The target, a halobacterial output domain-containing protein from Haladaptatus (possibly a single domain of it): MSNEDSPNSDDGDPPKGIQLQYDWSSTEPSTAVVETTAQAANCDHRELSPLYDSIDPDAFDAILARTRTNIDTTTSISFTYAGYSVTVHSTGTIHVAPV

The starting binder, a 120-residue nanobody numbered sequentially along its chain: QVQLVESGGGMVQPGGSLRLSCAASGFRLSYYLMSWVRRAPGKGPEWVSTIMALFDDTSYADSVKGRFTISRDNAKNTLYLQMNSLKPEDTALYYCATVRYRRGLDILHWGQGTQVTVSS

Structure prediction before any mutation:
């Protein structure tokens, strides 16, 4: 992990993902996606493209809210956003890695 | 069934104030970049103000900075534009819109507009 973040000007560091844990009862998944991706990109959320260019955020949040209340409690949704591969789990985990 | 309905326009003297409202239905407006756009008589559309999707960051055209305030009430699914210190050049048909970019006229949906007329 740390070696891939070294200040080597020419190593073309391989894409490095981050993983964060959220509580969907206190944070909307759409907001978490934008915040986590901004962290992965080391930028302010205002510099990212709108999430709705990549997914329908109303449908996305609704699906994750529904899976929290259903018997099938383990679900993930994957998509590309702002040049990143994003995977969101019904358990609250978000993985974001460069494409 | 996406719908945006503007209201609150009217006639007002220079220096006066108006508050425009935009009721959204069929979608939650907090997920989208939302803008006010105006069209003065005989002119093309002009961007006025935008509020960020998911966050409360706002931006304004130079001609309205310090006089206009965009805001959003997510519980009422309603966008607002508080317009103070109105000038005759603010006379226009004002539209609420979902947009692709923070500043611009790449409009995805807009309403029918509400007329603002500033005259002595």

The site was largely helical, mixing acidic side chains with surfaces suited to packing. The binder's CDR1 lay against target Y52, P57, D58 and D61. CDR2 covered target S30, T31, V34, E35, H45 and R46, while CDR3 reached target Y52 and D53. All structures and outcomes here were computed, not measured.

## Round 1: R28S

In the R28S variant, predicted binding was weaker than in the current lead, the starting design. Binder R28 had formed a salt bridge with target D58. The variant could not be placed reliably, but serine probably lacked the reach to engage that carboxylate.

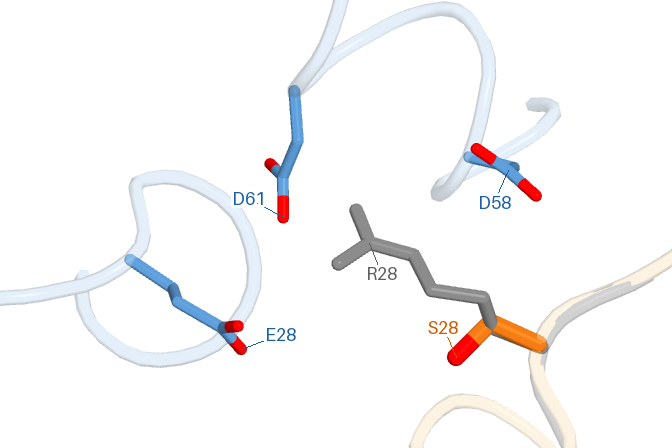
R28S overlaid on the earlier pose, with the old side chain gray, the new one orange and target E28, D58 and D61 blue. Dashes in these pictures mark polar contacts in a single prediction; the text follows the consensus of the predictions, so the two can differ.

## Round 2: F55Q

Modelled binding after F55Q appeared reduced. The binder's CDR2 phenylalanine had rested against target T31, V34, E35 and H45. The new arrangement was uncertain, though a flexible, polar amide seemed a poor substitute for that broad hydrophobic face.

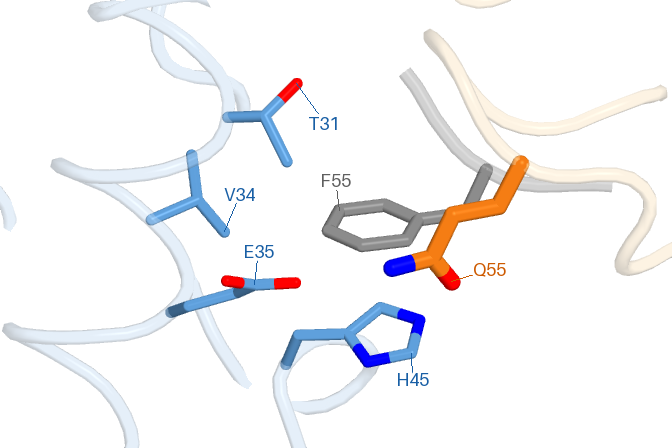
F55Q overlaid on the earlier pose, with target T31, V34, E35 and H45.

## Round 3: R28S+Y31G+L33Q

The complex with R28S+Y31G+L33Q was predicted to be less tight than with the current lead. Besides binder R28's salt bridge, this put at risk binder Y31's packing on target P57, D58 and D61, its hydrogen bond to D61, and binder L33's backbone hydrogen bond to target Y52. No dependable pose emerged, and R28S had already been unfavorable alone.

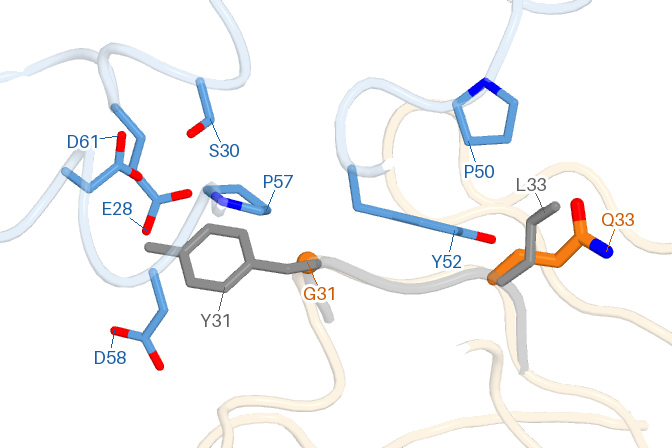
Y31G+L33Q overlaid on the earlier pose, with target P50, Y52, P57, D58 and D61.

## Round 4: F27Y+Y31W+F55A

In the F27Y+Y31W+F55A variant, computed binding was weaker than in the current lead. Binder F27 had made no steady contact, whereas binder Y31 and F55 both packed against the target. Enlarging one packing ring or deleting the other could have hurt, but the geometry was unresolved.

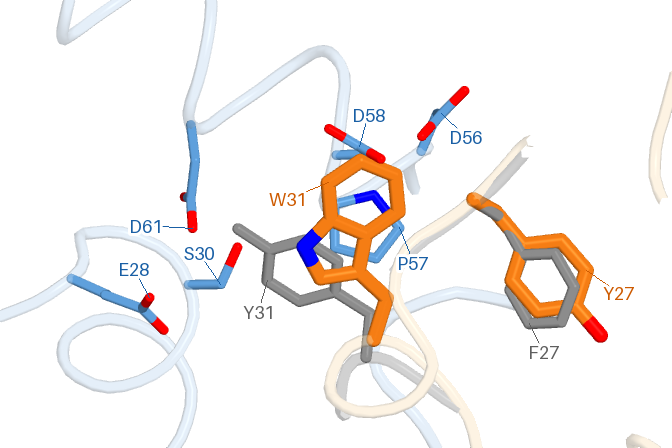
F27Y+Y31W overlaid on the earlier pose, with target P57, D58 and D61.

## Round 5: M52Y+F55S+R100Y

Predicted binding after M52Y+F55S+R100Y looked reduced. Binder M52 had leaned on target R46, and binder R100 had paired with target D53. Losing that charge and the binder's F55 ring were both plausible costs, though the model settled on no clear pose.

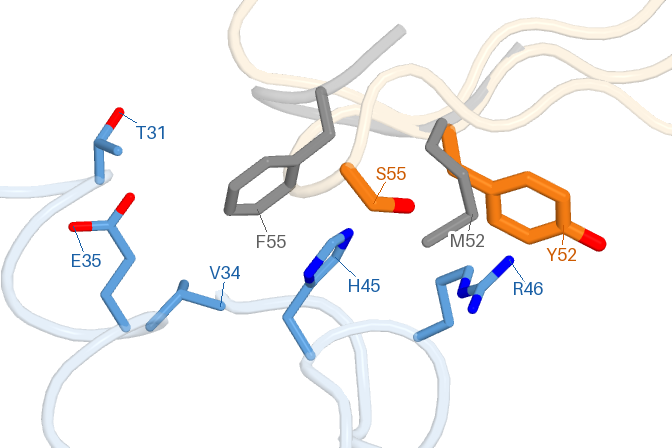
M52Y+F55S overlaid on the earlier pose, with target T31, V34, E35, H45 and R46.

## Round 6: F55T

The F55T variant was expected to bind less tightly than the current lead. Its placement was uncertain, but threonine was probably too small to span target T31, V34, E35 and H45. Like glutamine, it suggested a need for a large nonpolar surface here.

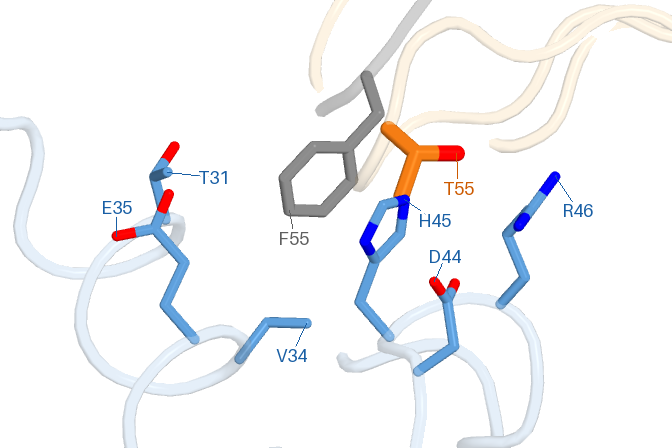
F55T overlaid on the earlier pose, with target T31, V34, E35 and H45.

## Round 7: L54I

In the L54I variant, the modelled hold on the target was weaker than in the current lead. Binder L54 had sat against target S30. Isoleucine branches closer to the backbone, so shape may have mattered, although there was no trustworthy pose to confirm it.

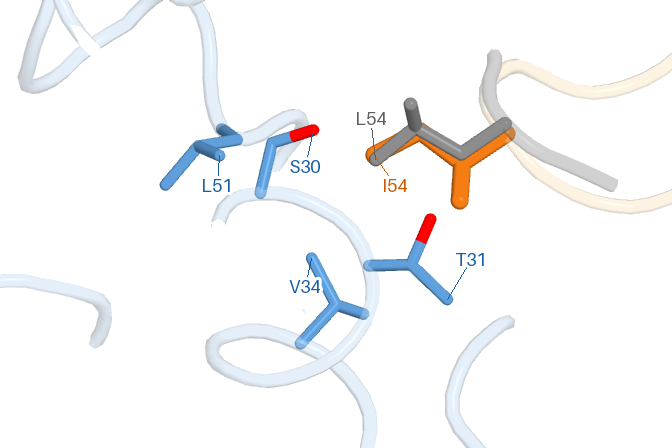
L54I with target S30, T31, V34 and L51.

## Round 8: V99Y

Computed binding after V99Y appeared to fall. Binder V99, in CDR3, had made a backbone hydrogen bond to target Y52. Tyrosine could in principle keep such a bond, and the variant's position was unclear, so the contacts did not explain the loss.

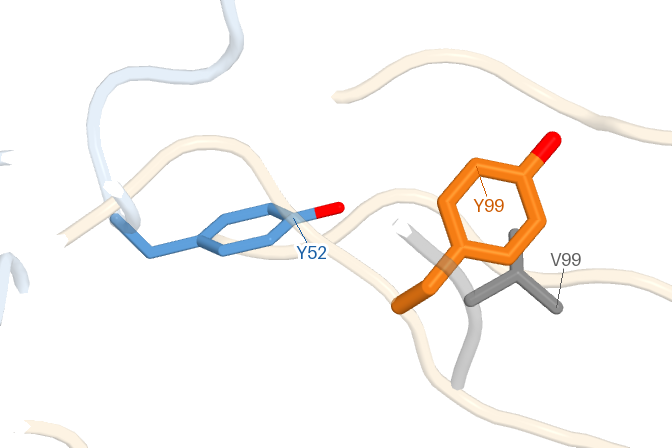
V99Y overlaid on the earlier pose, with target Y52.

## Round 9: Y32L

The Y32L complex was predicted to be looser than that of the current lead. Binder Y32 had packed against target Y52. Leucine's contacts could not be established, but it presumably matched that aromatic neighbor less well than a flat ring did.

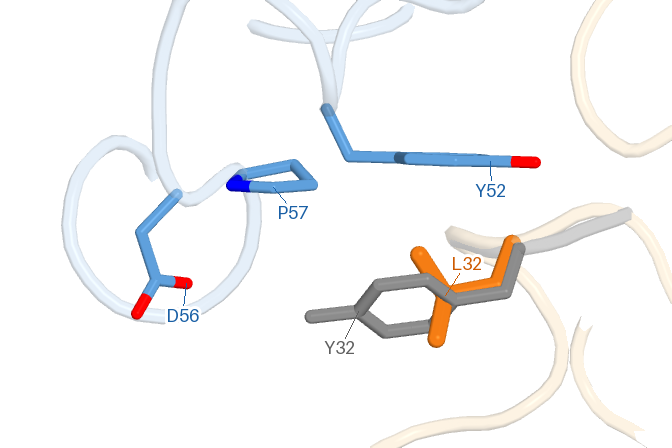
Y32L overlaid on the earlier pose, with target Y52, D56 and P57.

## Round 10: Y32F

In the Y32F variant, predicted binding was weaker than in the current lead. Phenylalanine retained the ring that had met target Y52, yet gave no reliable pose. Together with Y32L, this suggested that the hydroxyl mattered, for reasons the original packing contact did not reveal.

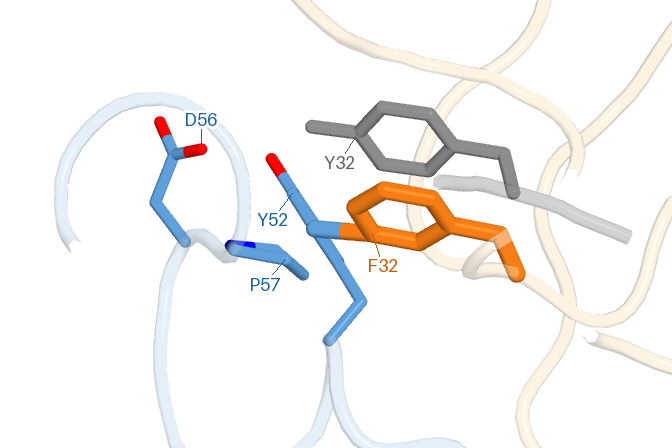
Y32F with target Y52, D56 and P57.

## Round 11: L33Y

Modelled binding after L33Y appeared improved, and this variant became the current lead. Binder L33 had offered a backbone hydrogen bond to target Y52, whereas the tyrosine packed against target P50. Aromatic faces sit well on proline rings, which probably accounted for the gain.

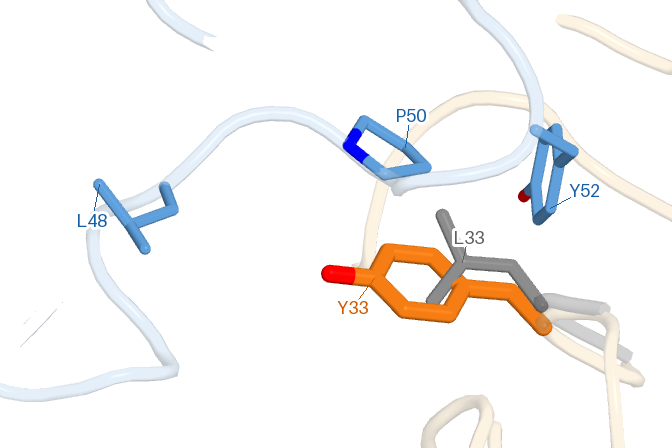
L33Y with target L48, P50 and Y52.

## Round 12: M52Y+D57E+R100Y

The M52Y+D57E+R100Y complex was predicted to be far less tight than that of the current lead. Binder M52 had packed on target H45 and R46, while binder D57 hydrogen-bonded to the former and formed a salt bridge with the latter. The variant had no clear placement. Crowding this cluster, or losing binder R100's pairing with target D53, could have contributed.

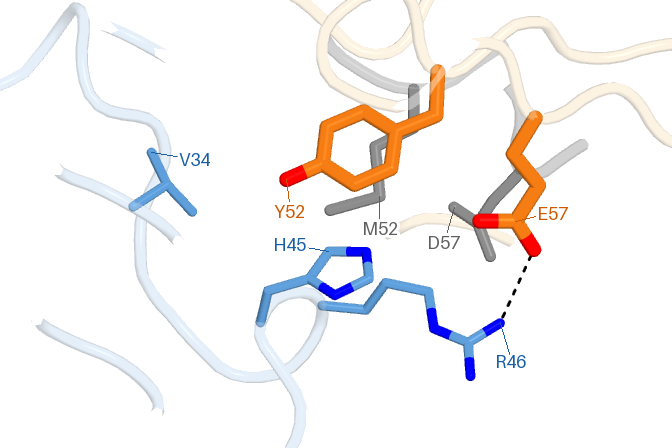
M52Y+D57E with target V34, H45 and R46.

## Round 13: Y33V

In the Y33V variant, computed binding was far weaker than in the current lead. The pose was unresolved, but short, branched valine probably could not cover target P50 as the ring had. Tyrosine had now outperformed two aliphatic residues here.

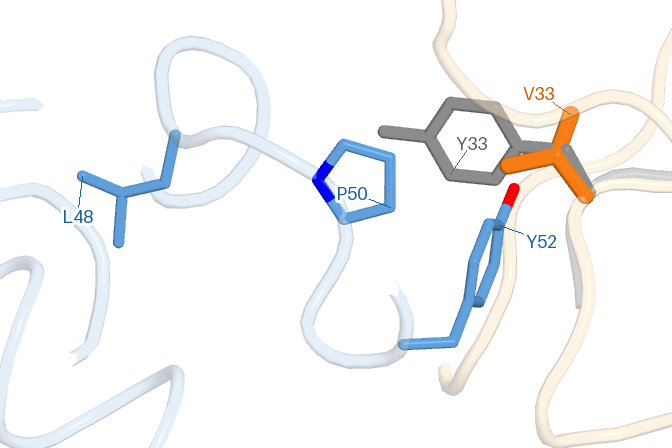
Y33V overlaid on the earlier pose, with target L48, P50 and Y52.

## Round 14: F27W+Y32K+M52D

Predicted binding after F27W+Y32K+M52D looked sharply reduced. Binder F27 had only grazed target D58, but binder Y32 had packed on target Y52, and binder M52 on target H45 and R46. Putting charges at two packing positions may have been costly, though no mutation was isolated and no firm pose emerged.

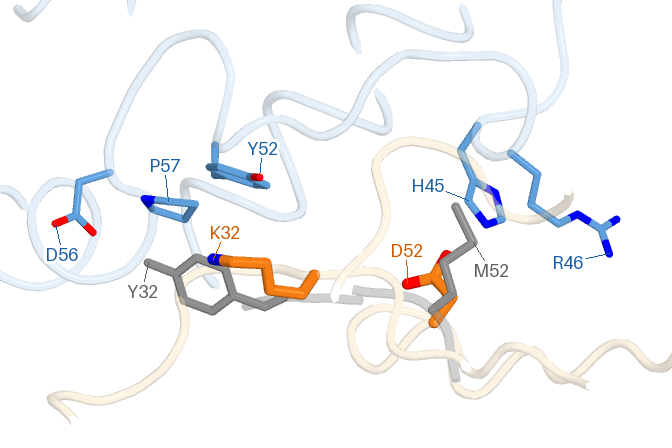
Y32K+M52D with target H45, R46, Y52, D56 and P57.

## Round 15: S30K

The S30K variant was predicted to bind more tightly than the current lead and replaced it, carrying L33Y along. The binder's CDR1 serine had lacked a steady partner, whereas lysine formed a salt bridge with target E28. Its length and positive charge apparently extended the interface to this acidic loop residue.

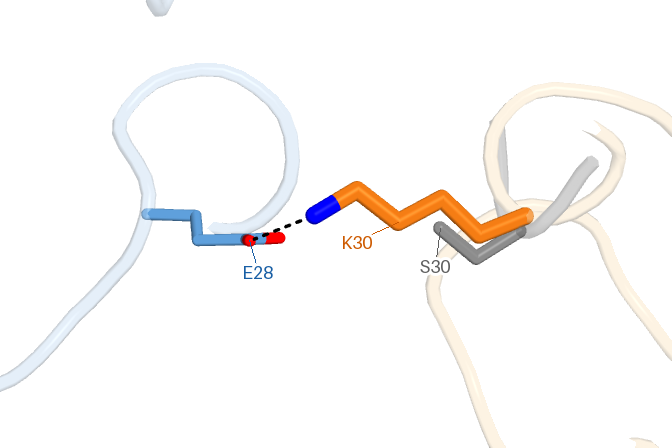
S30K with target E28.

## Round 16: L29I+Y101G+R102F

In the L29I+Y101G+R102F variant, modelled binding was far stronger than in the current lead, and all three mutations were kept. Binder positions 29 and 101 made no consistent target contact before or after, while position 102 packed against target R46 in both designs. Phenylalanine may have replaced repulsion between arginines with a favorable cation–aromatic contact. The other mutations might have adjusted the loops, but the contacts could not apportion the gain.

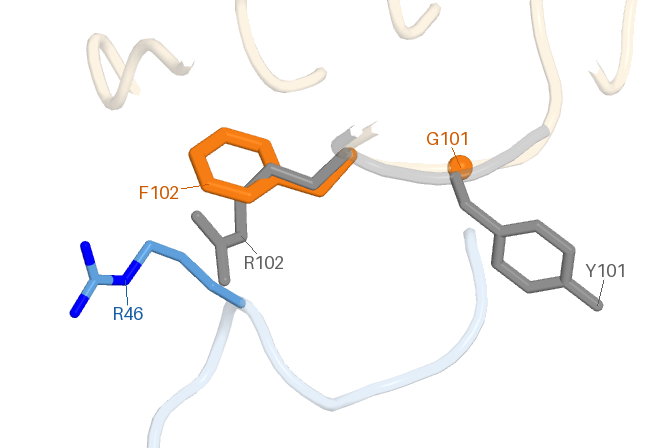
Y101G+R102F with target R46.

## Round 17: R28H

Computed binding after R28H seemed essentially unchanged, and the current lead kept its arginine. Histidine traded the salt bridge with target D58 for a hydrogen bond and packing on the same residue. A suitably placed polar partner was apparently enough.

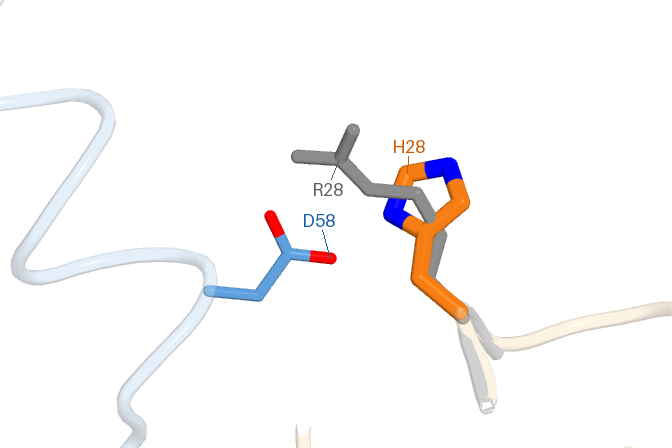
R28H with target D58.

## Round 18: F102R

The F102R complex was predicted to be less tight than that of the current lead. Binder F102 had lain against target R46, but the restored arginine found no stable contact. This reversion supported a contribution from phenylalanine, which was retained, without showing that it explained the whole gain in round 16.

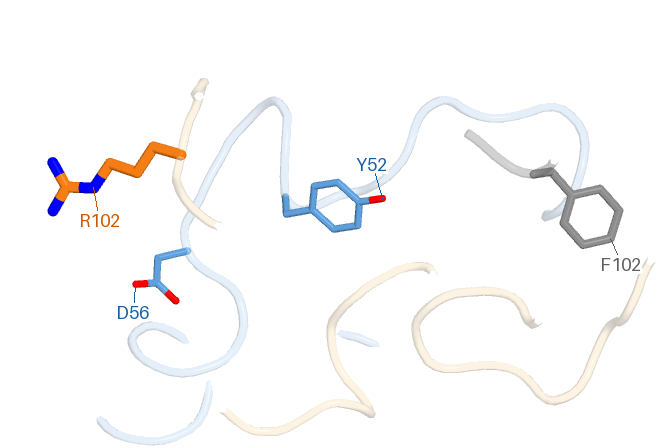
F102R with target Y52 and D56, the old binder overlaid on the new pose.

## Round 19: R28P

In the R28P variant, predicted binding was weaker than in the current lead, so arginine stayed. Proline still touched target D58 but could offer neither a charge nor a hydrogen-bond donor. Alongside the serine and histidine results, this suggested that the carboxylate needed a polar partner long enough to reach it.

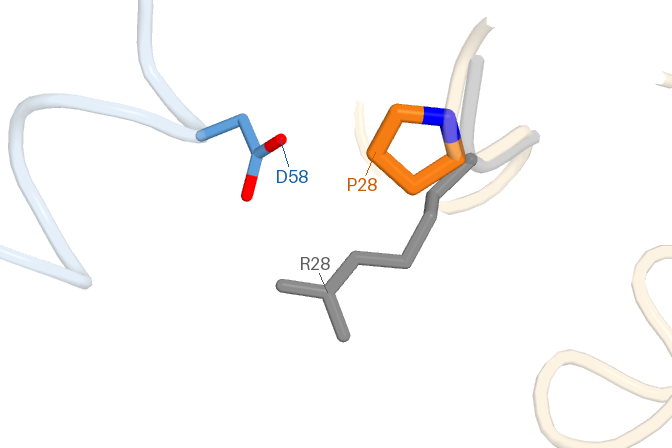
R28P with target D58.

## The resulting design

The best design overall carried L29I+S30K+L33Y+Y101G+R102F. Its interface was modelled with confidence, and it was predicted to bind far better than the starting nanobody.

Its sequence: QVQLVESGGGMVQPGGSLRLSCAASGFRIKYYYMSWVRRAPGKGPEWVSTIMALFDDTSYADSVKGRFTISRDNAKNTLYLQMNSLKPEDTALYYCATVRGFRGLDILHWGQGTQVTVSS

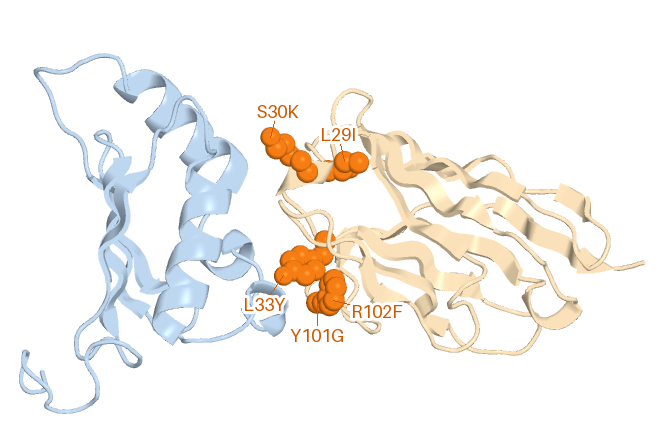
The whole final complex, with the target pale blue, the binder pale orange and the side chains that differ from the start as orange spheres.

The predictions favored a binder that met the target's acidic residues with complementary side chains: binder K30 for target E28, binder R100 for target D53, and arginine or histidine at binder position 28 for target D58. The charges were reversed at binder D57, which engaged target R46 and H45 alongside binder M52. Binder positions 52, 57 and 100 were only mutated in combinations, so their individual importance remained uncertain.

Elsewhere, the predictions favored aromatic packing: binder Y32 on target Y52, binder F55 across target T31, V34, E35 and H45, and binder F102 on target R46. In the final model, binder Y33 covered target P50 and Y52 and, like binder V99, made a backbone hydrogen bond to the latter. Binder Y31 lay over target P57, D58 and D61, though it was never tested alone.

The changes to avoid in the binder, by these predictions, were small or polar residues at 55, aliphatic residues at 32 or 33, arginine at 102, and serine or proline at 28. V99Y was also disfavored, as were the conservative L54I and Y32F, suggesting that this site was sensitive to the exact shape and polarity of a side chain as well as its general class.